The target, a RpiR-family transcriptional regulator from Thermoanaerobacterium sp. RBIITD: MTASEVAKDLNISQASISRFCTLLGYHGYSDFLRHLKEYVRQEITTPERLKYINNDEGIIDIINSEKTNADELKYIINQKSYKELVKKIINAKNLVLLSARMSATLLPYIFYILNKIRGGITCVTPGTSLWDSINLLNPKETQIITIIFPRYPNILINKLDELGKKGFSVAAITDRMFSPVINFANPIIIVPITNISIFDVYSTPMLFFNLLLRDVAKGIKEIDERFKEIDEYEQKNNIYFTED

The starting design, a 63-residue minibinder: MTFMDVLKEIFRIIRRYDKIIYEEGYGEESERKRRELADEYYERLDLLRDPEIFAELDRVLNQ

Predicted structure:
């Protein structure tokens, strides 16, 4: 029973079957079927990372998985929820970037770019002073943007639940349709990641944020003047290497 | 119900979920529909616990 047979019965392309498996968080149809078996047996796949250490051909699979993930961005940028996220980032008085553990490693990249575009941005991770006091902010004036990928840190899930109950607007970027964040956030953007490597691969999320922030910048009033001022400061202060 | 029937139902659910996201987004207006489809998805996964259906899945994986 092949992806082709299922696609034919549903009157859709085989590429659509592969895309649906990616949205579910799997690396194609065969990977999806394997996980169905594991689900039934209630097996924890242990340790997937060790499996990929010893497989030299695994690098090509990782690269191909990321190509598939990057192709998903074509659909994401046309979604209503993507456009809504862009508007929320443009219009928020206070913008809070909230994450924990590995997914928080994306925050410095986003923060750097976003600070060139607008003010009023705060990065919050566990162990920062604002982590304990976010709920003292005004929910009506604060937009939370969270990034949450496997293995979905409980400290982040619990914080998001708390903030949702306090009336904060939470938008989320996560990896799959049935992520644990699905009931805490609006809008939600699904950006698939590759998890068949020793370490989860964030190249597609990084590209997504580059595109997202490009679209945000296009919506900022006087963005050209803002960039001109930044460029002039950098030139005057010899921020970048020049040959001559 | 065969393994193929279960598998087809799963992809019908996912296709419908994807269509809802495309048309309505992840907002409040679609939340109930998305929750219902998620519940249906896991109900279909539980059908795989039937020994005959699981045997078919296992055969497909071992070709």
């Amino acid at each position: 029973m092949t992806a082709s047979e299922v696609a034919k019965d549903l009157n859709i392309s085989q590429a659509s079957i592969s895309r649906f498996c990616t949205l579910l968080g799997y690396h194609g149809y065969s990977d999806f079927l394997r996980h169905l078996k594991e689900y039934v047996r209630q097996e924890i796949t242990t340790p997937e990372r060790l499996k990929y250490i010893n497989n030299d051909e695994g690098i090509i699979d990782i690269i191909n998985s990321e190509k598939t993930n990057a192709d998903e961005l074509k659909y994401i940028i046309n979604q209503k929820s993507y456009k809504e996220l862009v508007k929320k980032i443009i219009n928020a008085k206070n913008l809070v970037l909230l994450s924990a553990r590995m997914s928080a490693t994306l925050l410095p990249y986003i923060f750097y770019i976003l600070n060139k575009i607008r003010g009023g941005i705060t990065c919050v991770t566990p162990g920062t002073s604002l982590w304990d006091s976010i709920n003292l902010l005004n929910p009506k004036e604060t937009q939370i943007i969270t990034i949450i990928f496997p293995r979905y840190p409980n400290i982040l899930i619990n914080k998001l639940d708390e903030l949702g109950k306090k009336g904060f607007s939470v938008a989320a970027i996560t990896d799959r349709m049935f992520s644990p964040v699905i009931n805490f956030a609006n809008p939600i953007i699904i950006v698939p990641i590759t998890n068949i490597s020793i370490f989860d691969v964030y190249s597609t999320p990084m590209l997504f944020f580059n595109l997202l922030l490009r679209d945000v910048a296009k919506g900022i009033k006087e963005i050209d003047e803002r960039f001109k001022e930044i460029d002039e400061y950098e030139q005057k202060n010899n921020i970048y290497f020049t040959e001559d | 119900m065969t393994f193929m029937d279960v598998l087809k139902e799963i992809f019908r659910i996912i296709r419908r979920y994807d269509k809802i996201i495309y048309e309505e987004g992840y907002g409040e207006e679609s939340e109930r529909k998305r929750r219902e489809l998620a519940d249906e998805y896991y109900e279909r996964l539980d059908l795989l616990r039937d020994p005959e259906i699981f045997a078919e899945l296992d055969r497909v994986l071992n070709q």

The site had two parts. One was a largely hydrophobic surface on the target's N-terminal helices, including V6, L10, F20, F32, L36 and V40, with the charged D9, R19 and K37 alongside. The other was a stretch from M177 to I190 of the target. The binder laid three helices against the first part, while its first two helices and the loop between them also reached the second. The structures and the direction of every change in binding came from computation, and none was checked by experiment. Each trial was made on the best design so far, the incumbent, and compared with it.

Trial 1 was A38→Q, in the binder's second helix, where the alanine rested against target F178. The substitution was predicted to be beneficial, and the variant became the incumbent. The glutamine stayed against F178, while binder Y26 gained a hydrogen bond to the backbone of target M177 and binder L45 reached target L36. The longer side chain may have filled space beside the ring and settled the binder slightly differently.

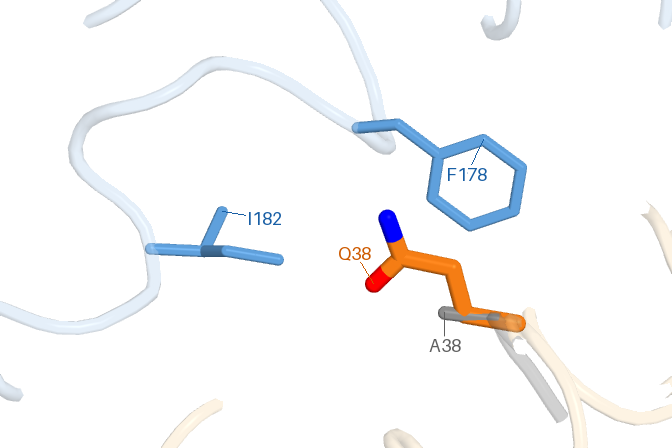
A38→Q beside target F178 and I182, with the old side chain in gray, the new one in orange and the target's residues in blue. Only one of the repeated predictions is pictured each time, with dashes for its possible hydrogen bonds; the description keeps to bonds found in a majority of the models.

Trial 2 made I14→R in the first helix, where the isoleucine sat among target F20, L24, M177 and F178, bridging the two parts of the site. This was predicted to be severely damaging, and the variant could not be placed reliably on the target. The likely cause was a long, charged side chain in a hydrophobic pocket with nothing to compensate the charge.

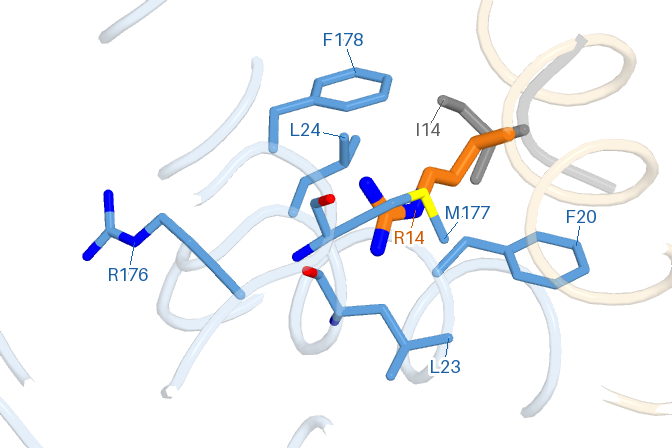
I14→R, with the variant laid onto the earlier design's pose, among target F20, L24, M177 and F178.

Trial 3 combined F54→Q + L61→M in the third helix. The phenylalanine had lain against target K37, V40 and R41, and the leucine against L33, R34 and K37. The pair was predicted to be highly deleterious, leaving no trustworthy model of the complex. Glutamine would cover valine and the aliphatic stems of lysine and arginine less well than a ring does, but the methionine could also have been responsible.

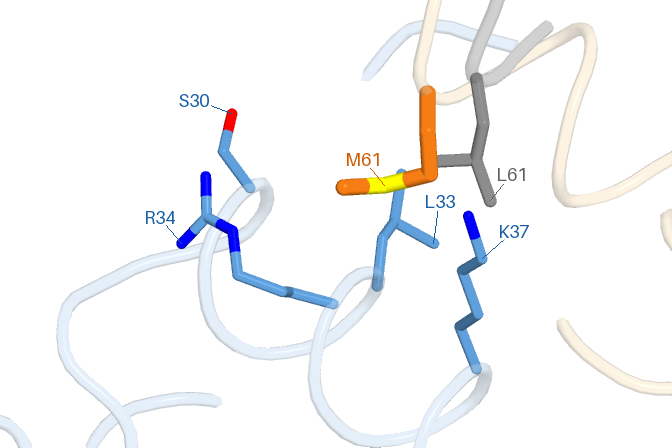
L61→M near target S30, L33, R34 and K37.

In trial 4, K8→W replaced a first-helix lysine that formed a salt bridge with target D9 and also touched L10. It was predicted to be very harmful. The tryptophan kept only the L10 contact, and the interactions that binder Y26 and L45 had gained in trial 1 disappeared. Extra hydrophobic bulk was apparently a poor exchange for the charge pair.

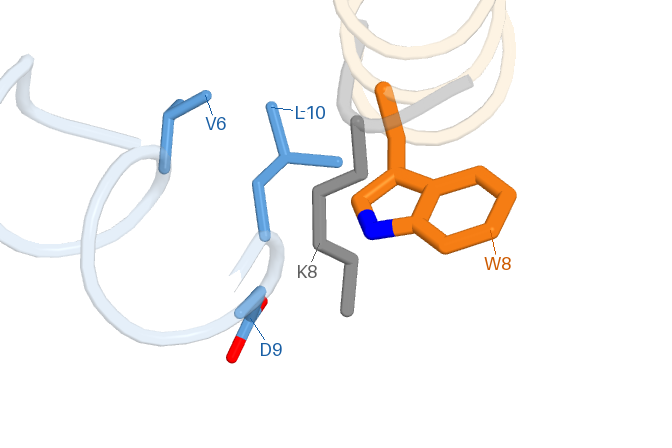
K8→W beside target V6, D9 and L10.

Trial 5 tested Y17→W, further along the same helix, where the tyrosine lay against target M177 and F178. The prediction was that it was damaging. The tryptophan kept both neighbours and added target I182, but binder I14 lost touch with F178 and binder Y26 lost its hydrogen bond to M177. The larger ring probably made room for itself at the expense of the packing around it.

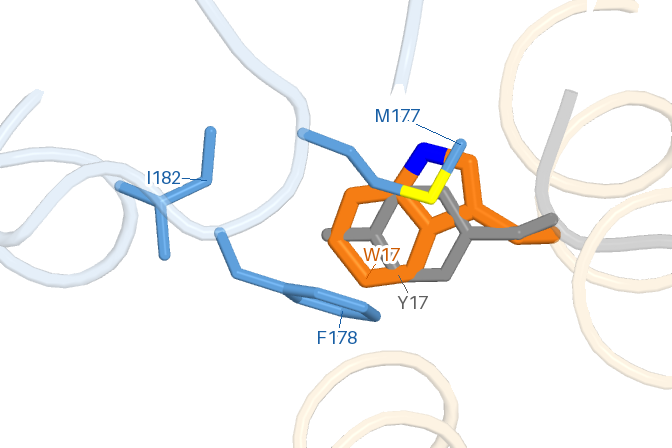
Y17→W with target M177, F178 and I182.

Trial 6 brought D58→Y + L61→M into the third helix. The aspartate had formed a salt bridge with target K37, and the leucine had touched L33, R34 and K37. Together they were predicted to be strongly deleterious, and no dependable binding arrangement emerged. Losing the charge partner of K37 was a plausible cause. However, L61→M was shared with trial 3 and was never tried alone, so it might have accounted for both results.

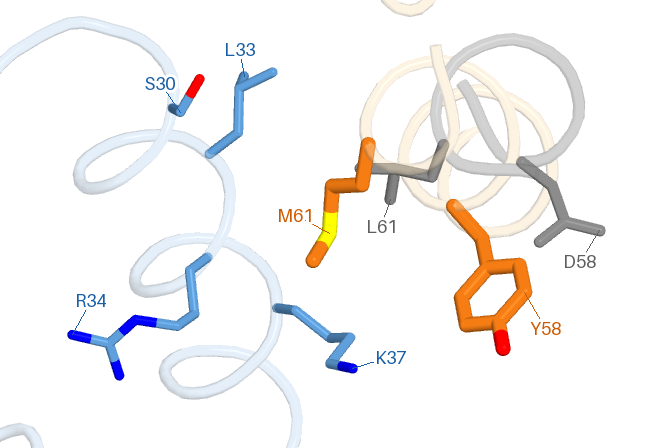
D58→Y + L61→M with target S30, L33, R34 and K37.

Trial 7 paired I14→M + Y26→F. The isoleucine occupied the pocket of target F20, L24, M177 and F178, while the loop tyrosine hydrogen-bonded to the backbone of M177 and lay against I182, I188 and I190. This was predicted to be very damaging. The methionine traded M177 for target L23, and the phenylalanine, with no hydroxyl to offer, merely grazed target N186. Contacts shifted as far away as binder F3 and F54, suggesting that the whole binder had moved, though either substitution could have caused that.

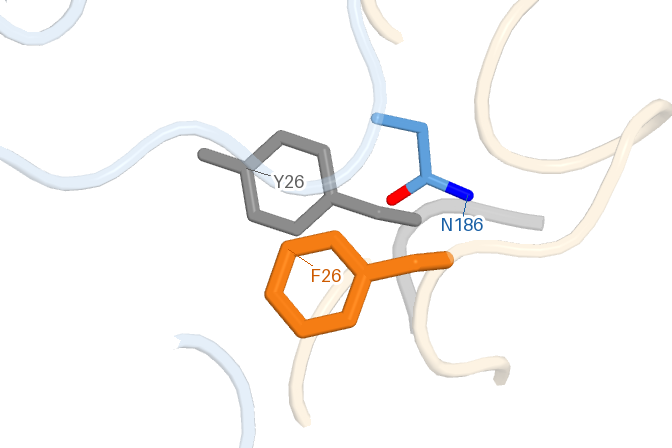
Y26→F near target N186, with the old binder laid onto the new pose.

Trial 8 was E24→Q + G25→I, where the first helix runs into the loop. The glutamate had no consistent partner on the target, and the glycine only brushed target S81. The combination was predicted to be harmful. The new residues made glancing contact with target K80 and E84, respectively. Binder Y22, R34 and R35 picked up interactions, but Y26 lost M177 and I182, and I14 lost F178. Glycine at the end of a helix often takes a backbone conformation that isoleucine resists, so the loop may have been distorted, although that substitution was not isolated.

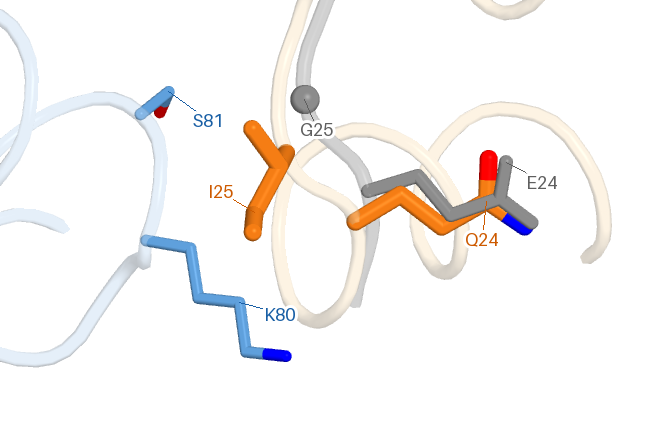
E24→Q + G25→I near target K80 and S81.

Trial 9 made F11→M in the middle of the first helix. The phenylalanine was enclosed by target V6, L10, I17, F20, C21, Y29 and F32. The substitution was predicted to be severely deleterious, and the binder's position on the target became uncertain. Methionine is hydrophobic too, so this pocket probably needed the volume and flat, rigid shape of a ring among its own aromatic residues.

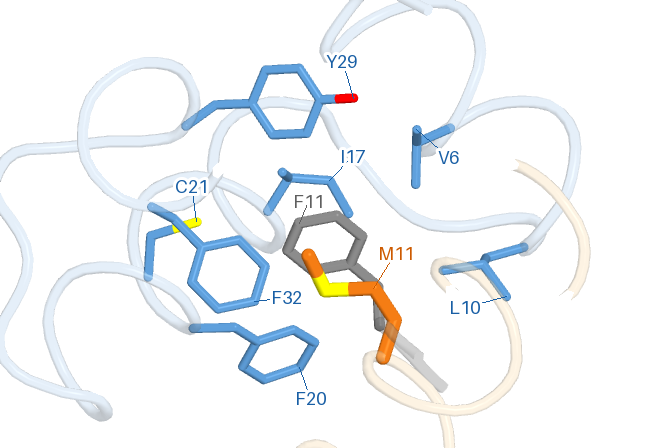
F11→M among target V6, L10, I17, F20, C21, Y29 and F32.

In trial 10, E23→L + L48→H changed a first-helix glutamate that only skimmed target K80 and a second-helix leucine that rested on target L36 and V40. The pair was predicted to be highly damaging, with no credible docked structure. A polar imidazole against aliphatic side chains seemed the likelier problem, but a contribution from position 23 could not be excluded.

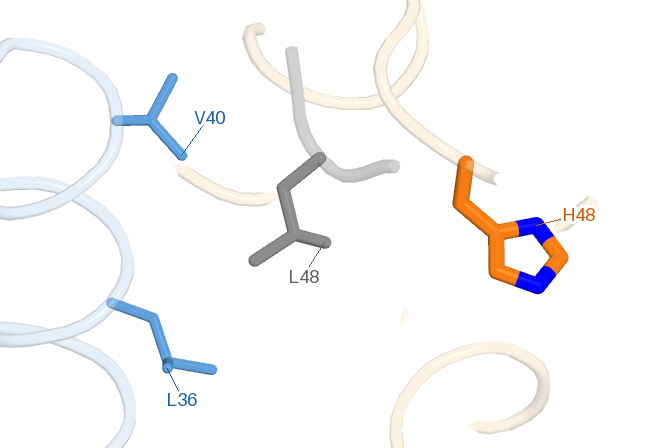
L48→H, with the variant laid onto the earlier design's pose, beside target L36 and V40.

Trial 11 introduced F3→L + E31→R. In the incumbent, the phenylalanine near the binder's N-terminus made only marginal contact with target L33, and the second-helix glutamate had no lasting target contact. This was predicted to be advantageous, and the variant became the incumbent, carrying both substitutions forward with Q38. The leucine lay against target M1, and the arginine reached target N183 and F184. Binder Y26 moved from M177 and I182 towards S81, N186 and P187, and now hydrogen-bonded to the backbone of I188, while binder L7 lost target Y29. Firmer contact at both ends of the interface may explain the gain, which could not be assigned to either substitution alone.

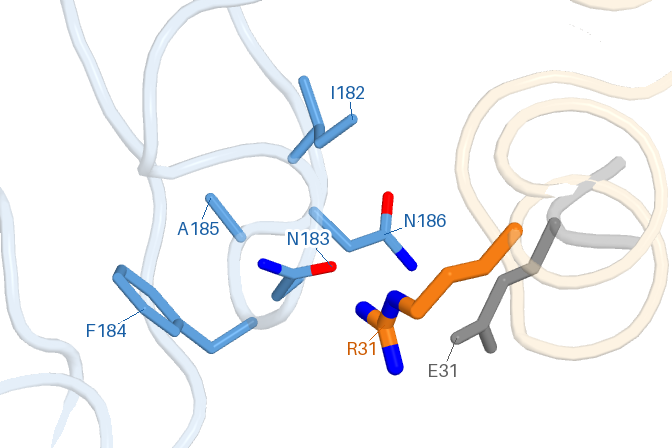
E31→R along target I182, N183, F184, A185 and N186.

Trial 12 was R15→Q + Y26→Q. The first-helix arginine hydrogen-bonded to the backbone of target L10 and touched I12 and F20. The tyrosine lay against target S81, N186, P187 and I188, with its hydrogen bond to the I188 backbone. The pair was predicted to be neutral, and the incumbent stayed. Q15 kept only F20, but Q26 preserved the bond to I188 and added one to S81. Binder Y22 also engaged target N78, Q79 and K80, while binder R31 lost N183. Gains around the loop may have offset the losses, and an aromatic ring at position 26 appeared dispensable in this setting.

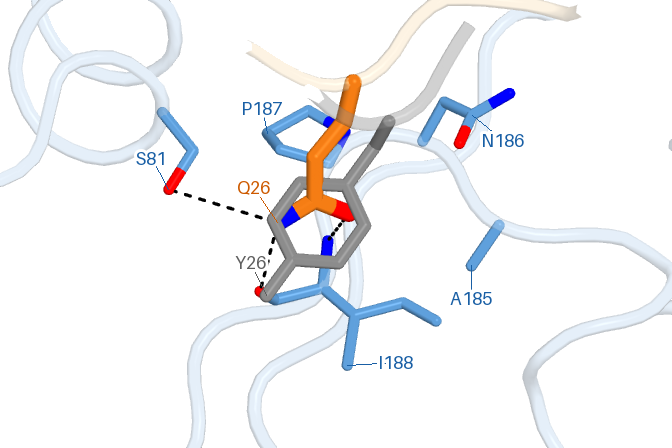
Y26→Q with target S81, N186, P187 and I188.

Trial 13 combined L3→G + Y17→H in the first helix, where the leucine touched target M1 and the tyrosine touched M177 and F178. The changes were predicted to be very harmful, and the complex could no longer be modelled with confidence. Glycine removes a side chain and tends to loosen a helix, while histidine offers a smaller, more polar ring, so either or both could have mattered.

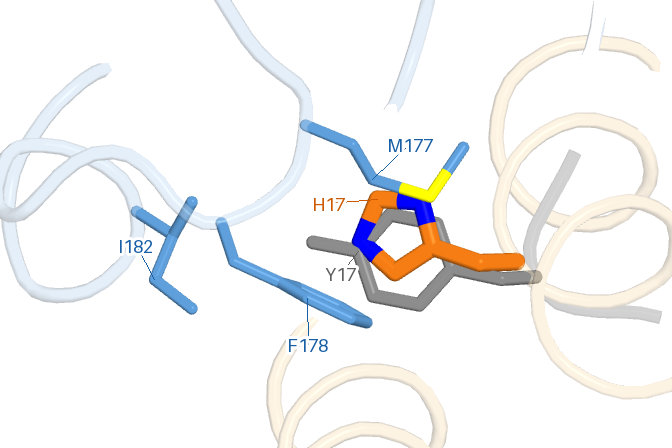
Y17→H, with the variant laid onto the earlier design's pose, near target M177, F178 and I182.

Trial 14 made Y17→H + Y22→D, again replacing the tyrosine against target M177 and F178, along with one that only brushed target K80. This was predicted to be strongly deleterious. The histidine kept both neighbours, and the aspartate found no stable partner. Further back along the helix, binder R15 lost its hold on target L10 and I12, and binder D18 lost F20. The helix may have shifted, but these contacts did not reveal which substitution was responsible.

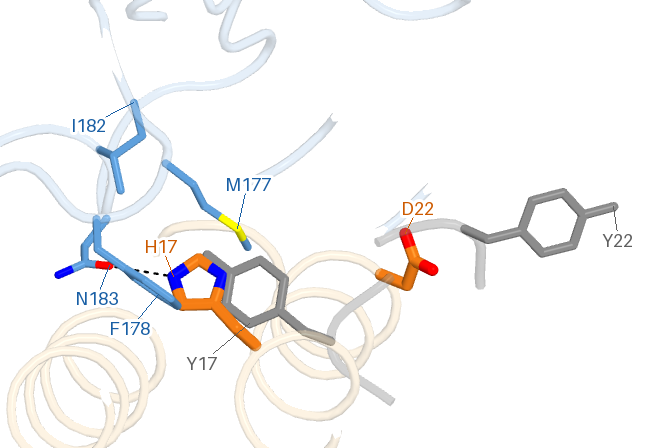
Y17→H + Y22→D with target M177, F178, I182 and N183.

Trial 15 tested R49→Y at the end of the second helix, where the arginine lay against target V40 and hydrogen-bonded to its backbone. It was predicted to be damaging. The tyrosine still touched V40, but the hydrogen bond was gone, as was the contact between binder L45 and target L36. Arginine's flexible reach to the backbone carbonyl was probably what the ring could not reproduce.

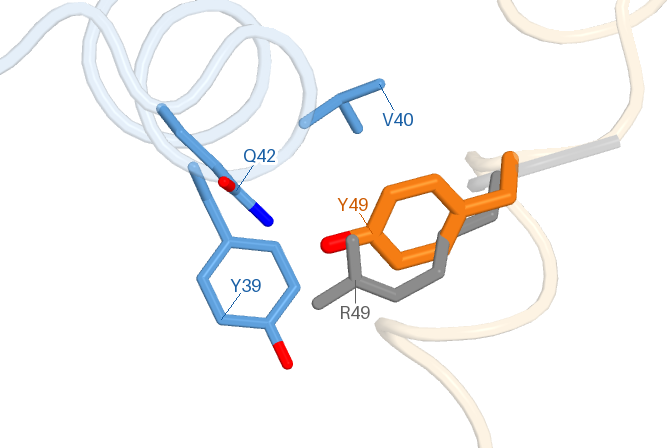
R49→Y beside target Y39, V40 and Q42.

Trial 16 paired D46→F + E56→D. The second-helix aspartate made only slight contact with target Y39, as did the third-helix glutamate with target M1. The pair was predicted to be severely harmful. Neither new residue held a target contact. Binder I14 lost M177 and F178, and binder R15 lost I12, despite new hydrogen bonds from binder Q38 and Y42 to target N183 and F178. The binder seemed to have shifted away from its hydrophobic anchor, though the local contacts did not explain why.

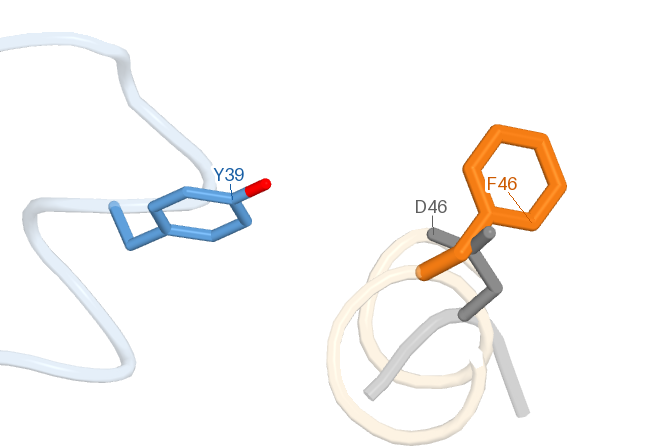
D46→F near target Y39.

The best design overall was the incumbent from trial 11, with F3→L + E31→R + A38→Q. It was predicted to bind far better than the starting design, and its interface was modelled with confidence.

Its sequence: MTLMDVLKEIFRIIRRYDKIIYEEGYGEESRRKRRELQDEYYERLDLLRDPEIFAELDRVLNQ

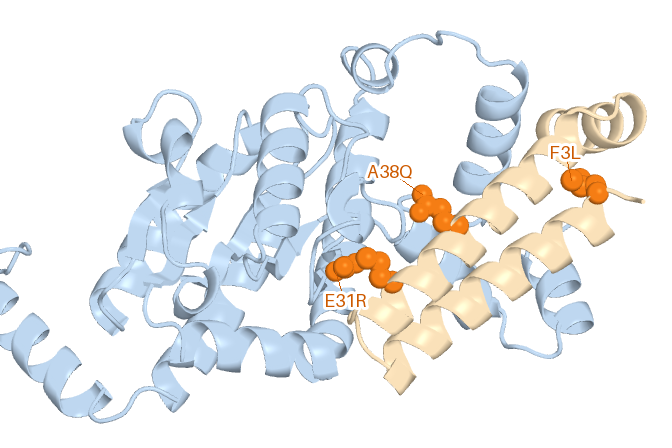
The whole final complex, with the target in pale blue, the binder in pale orange and the side chains that differ from the start as orange spheres.

For this target, the predictions favor a hydrophobic core on the binder's first helix: phenylalanine at 11 in the pocket lined by target F20, Y29 and F32, isoleucine at 14 between F20 and F178, and tyrosine at 17 against M177 and F178. Around that core, they favor lysine at 8 to pair with target D9, arginine at 49 to reach the V40 backbone, and glutamine over alanine at 38 beside F178. Leucine at 3 and arginine at 31 were favored as a pair. Trials with combined substitutions suggest, less firmly, keeping binder L48, F54 and L61 against the target helix running from L33 to R41, D58 opposite target K37, glycine at 25 and a hydrogen-bonding side chain at 26. The predictions argue against burying a charge at 14, giving up the ring at 11, enlarging the ring at 17, or trading the polar interactions at 8 and 49 for aromatic bulk.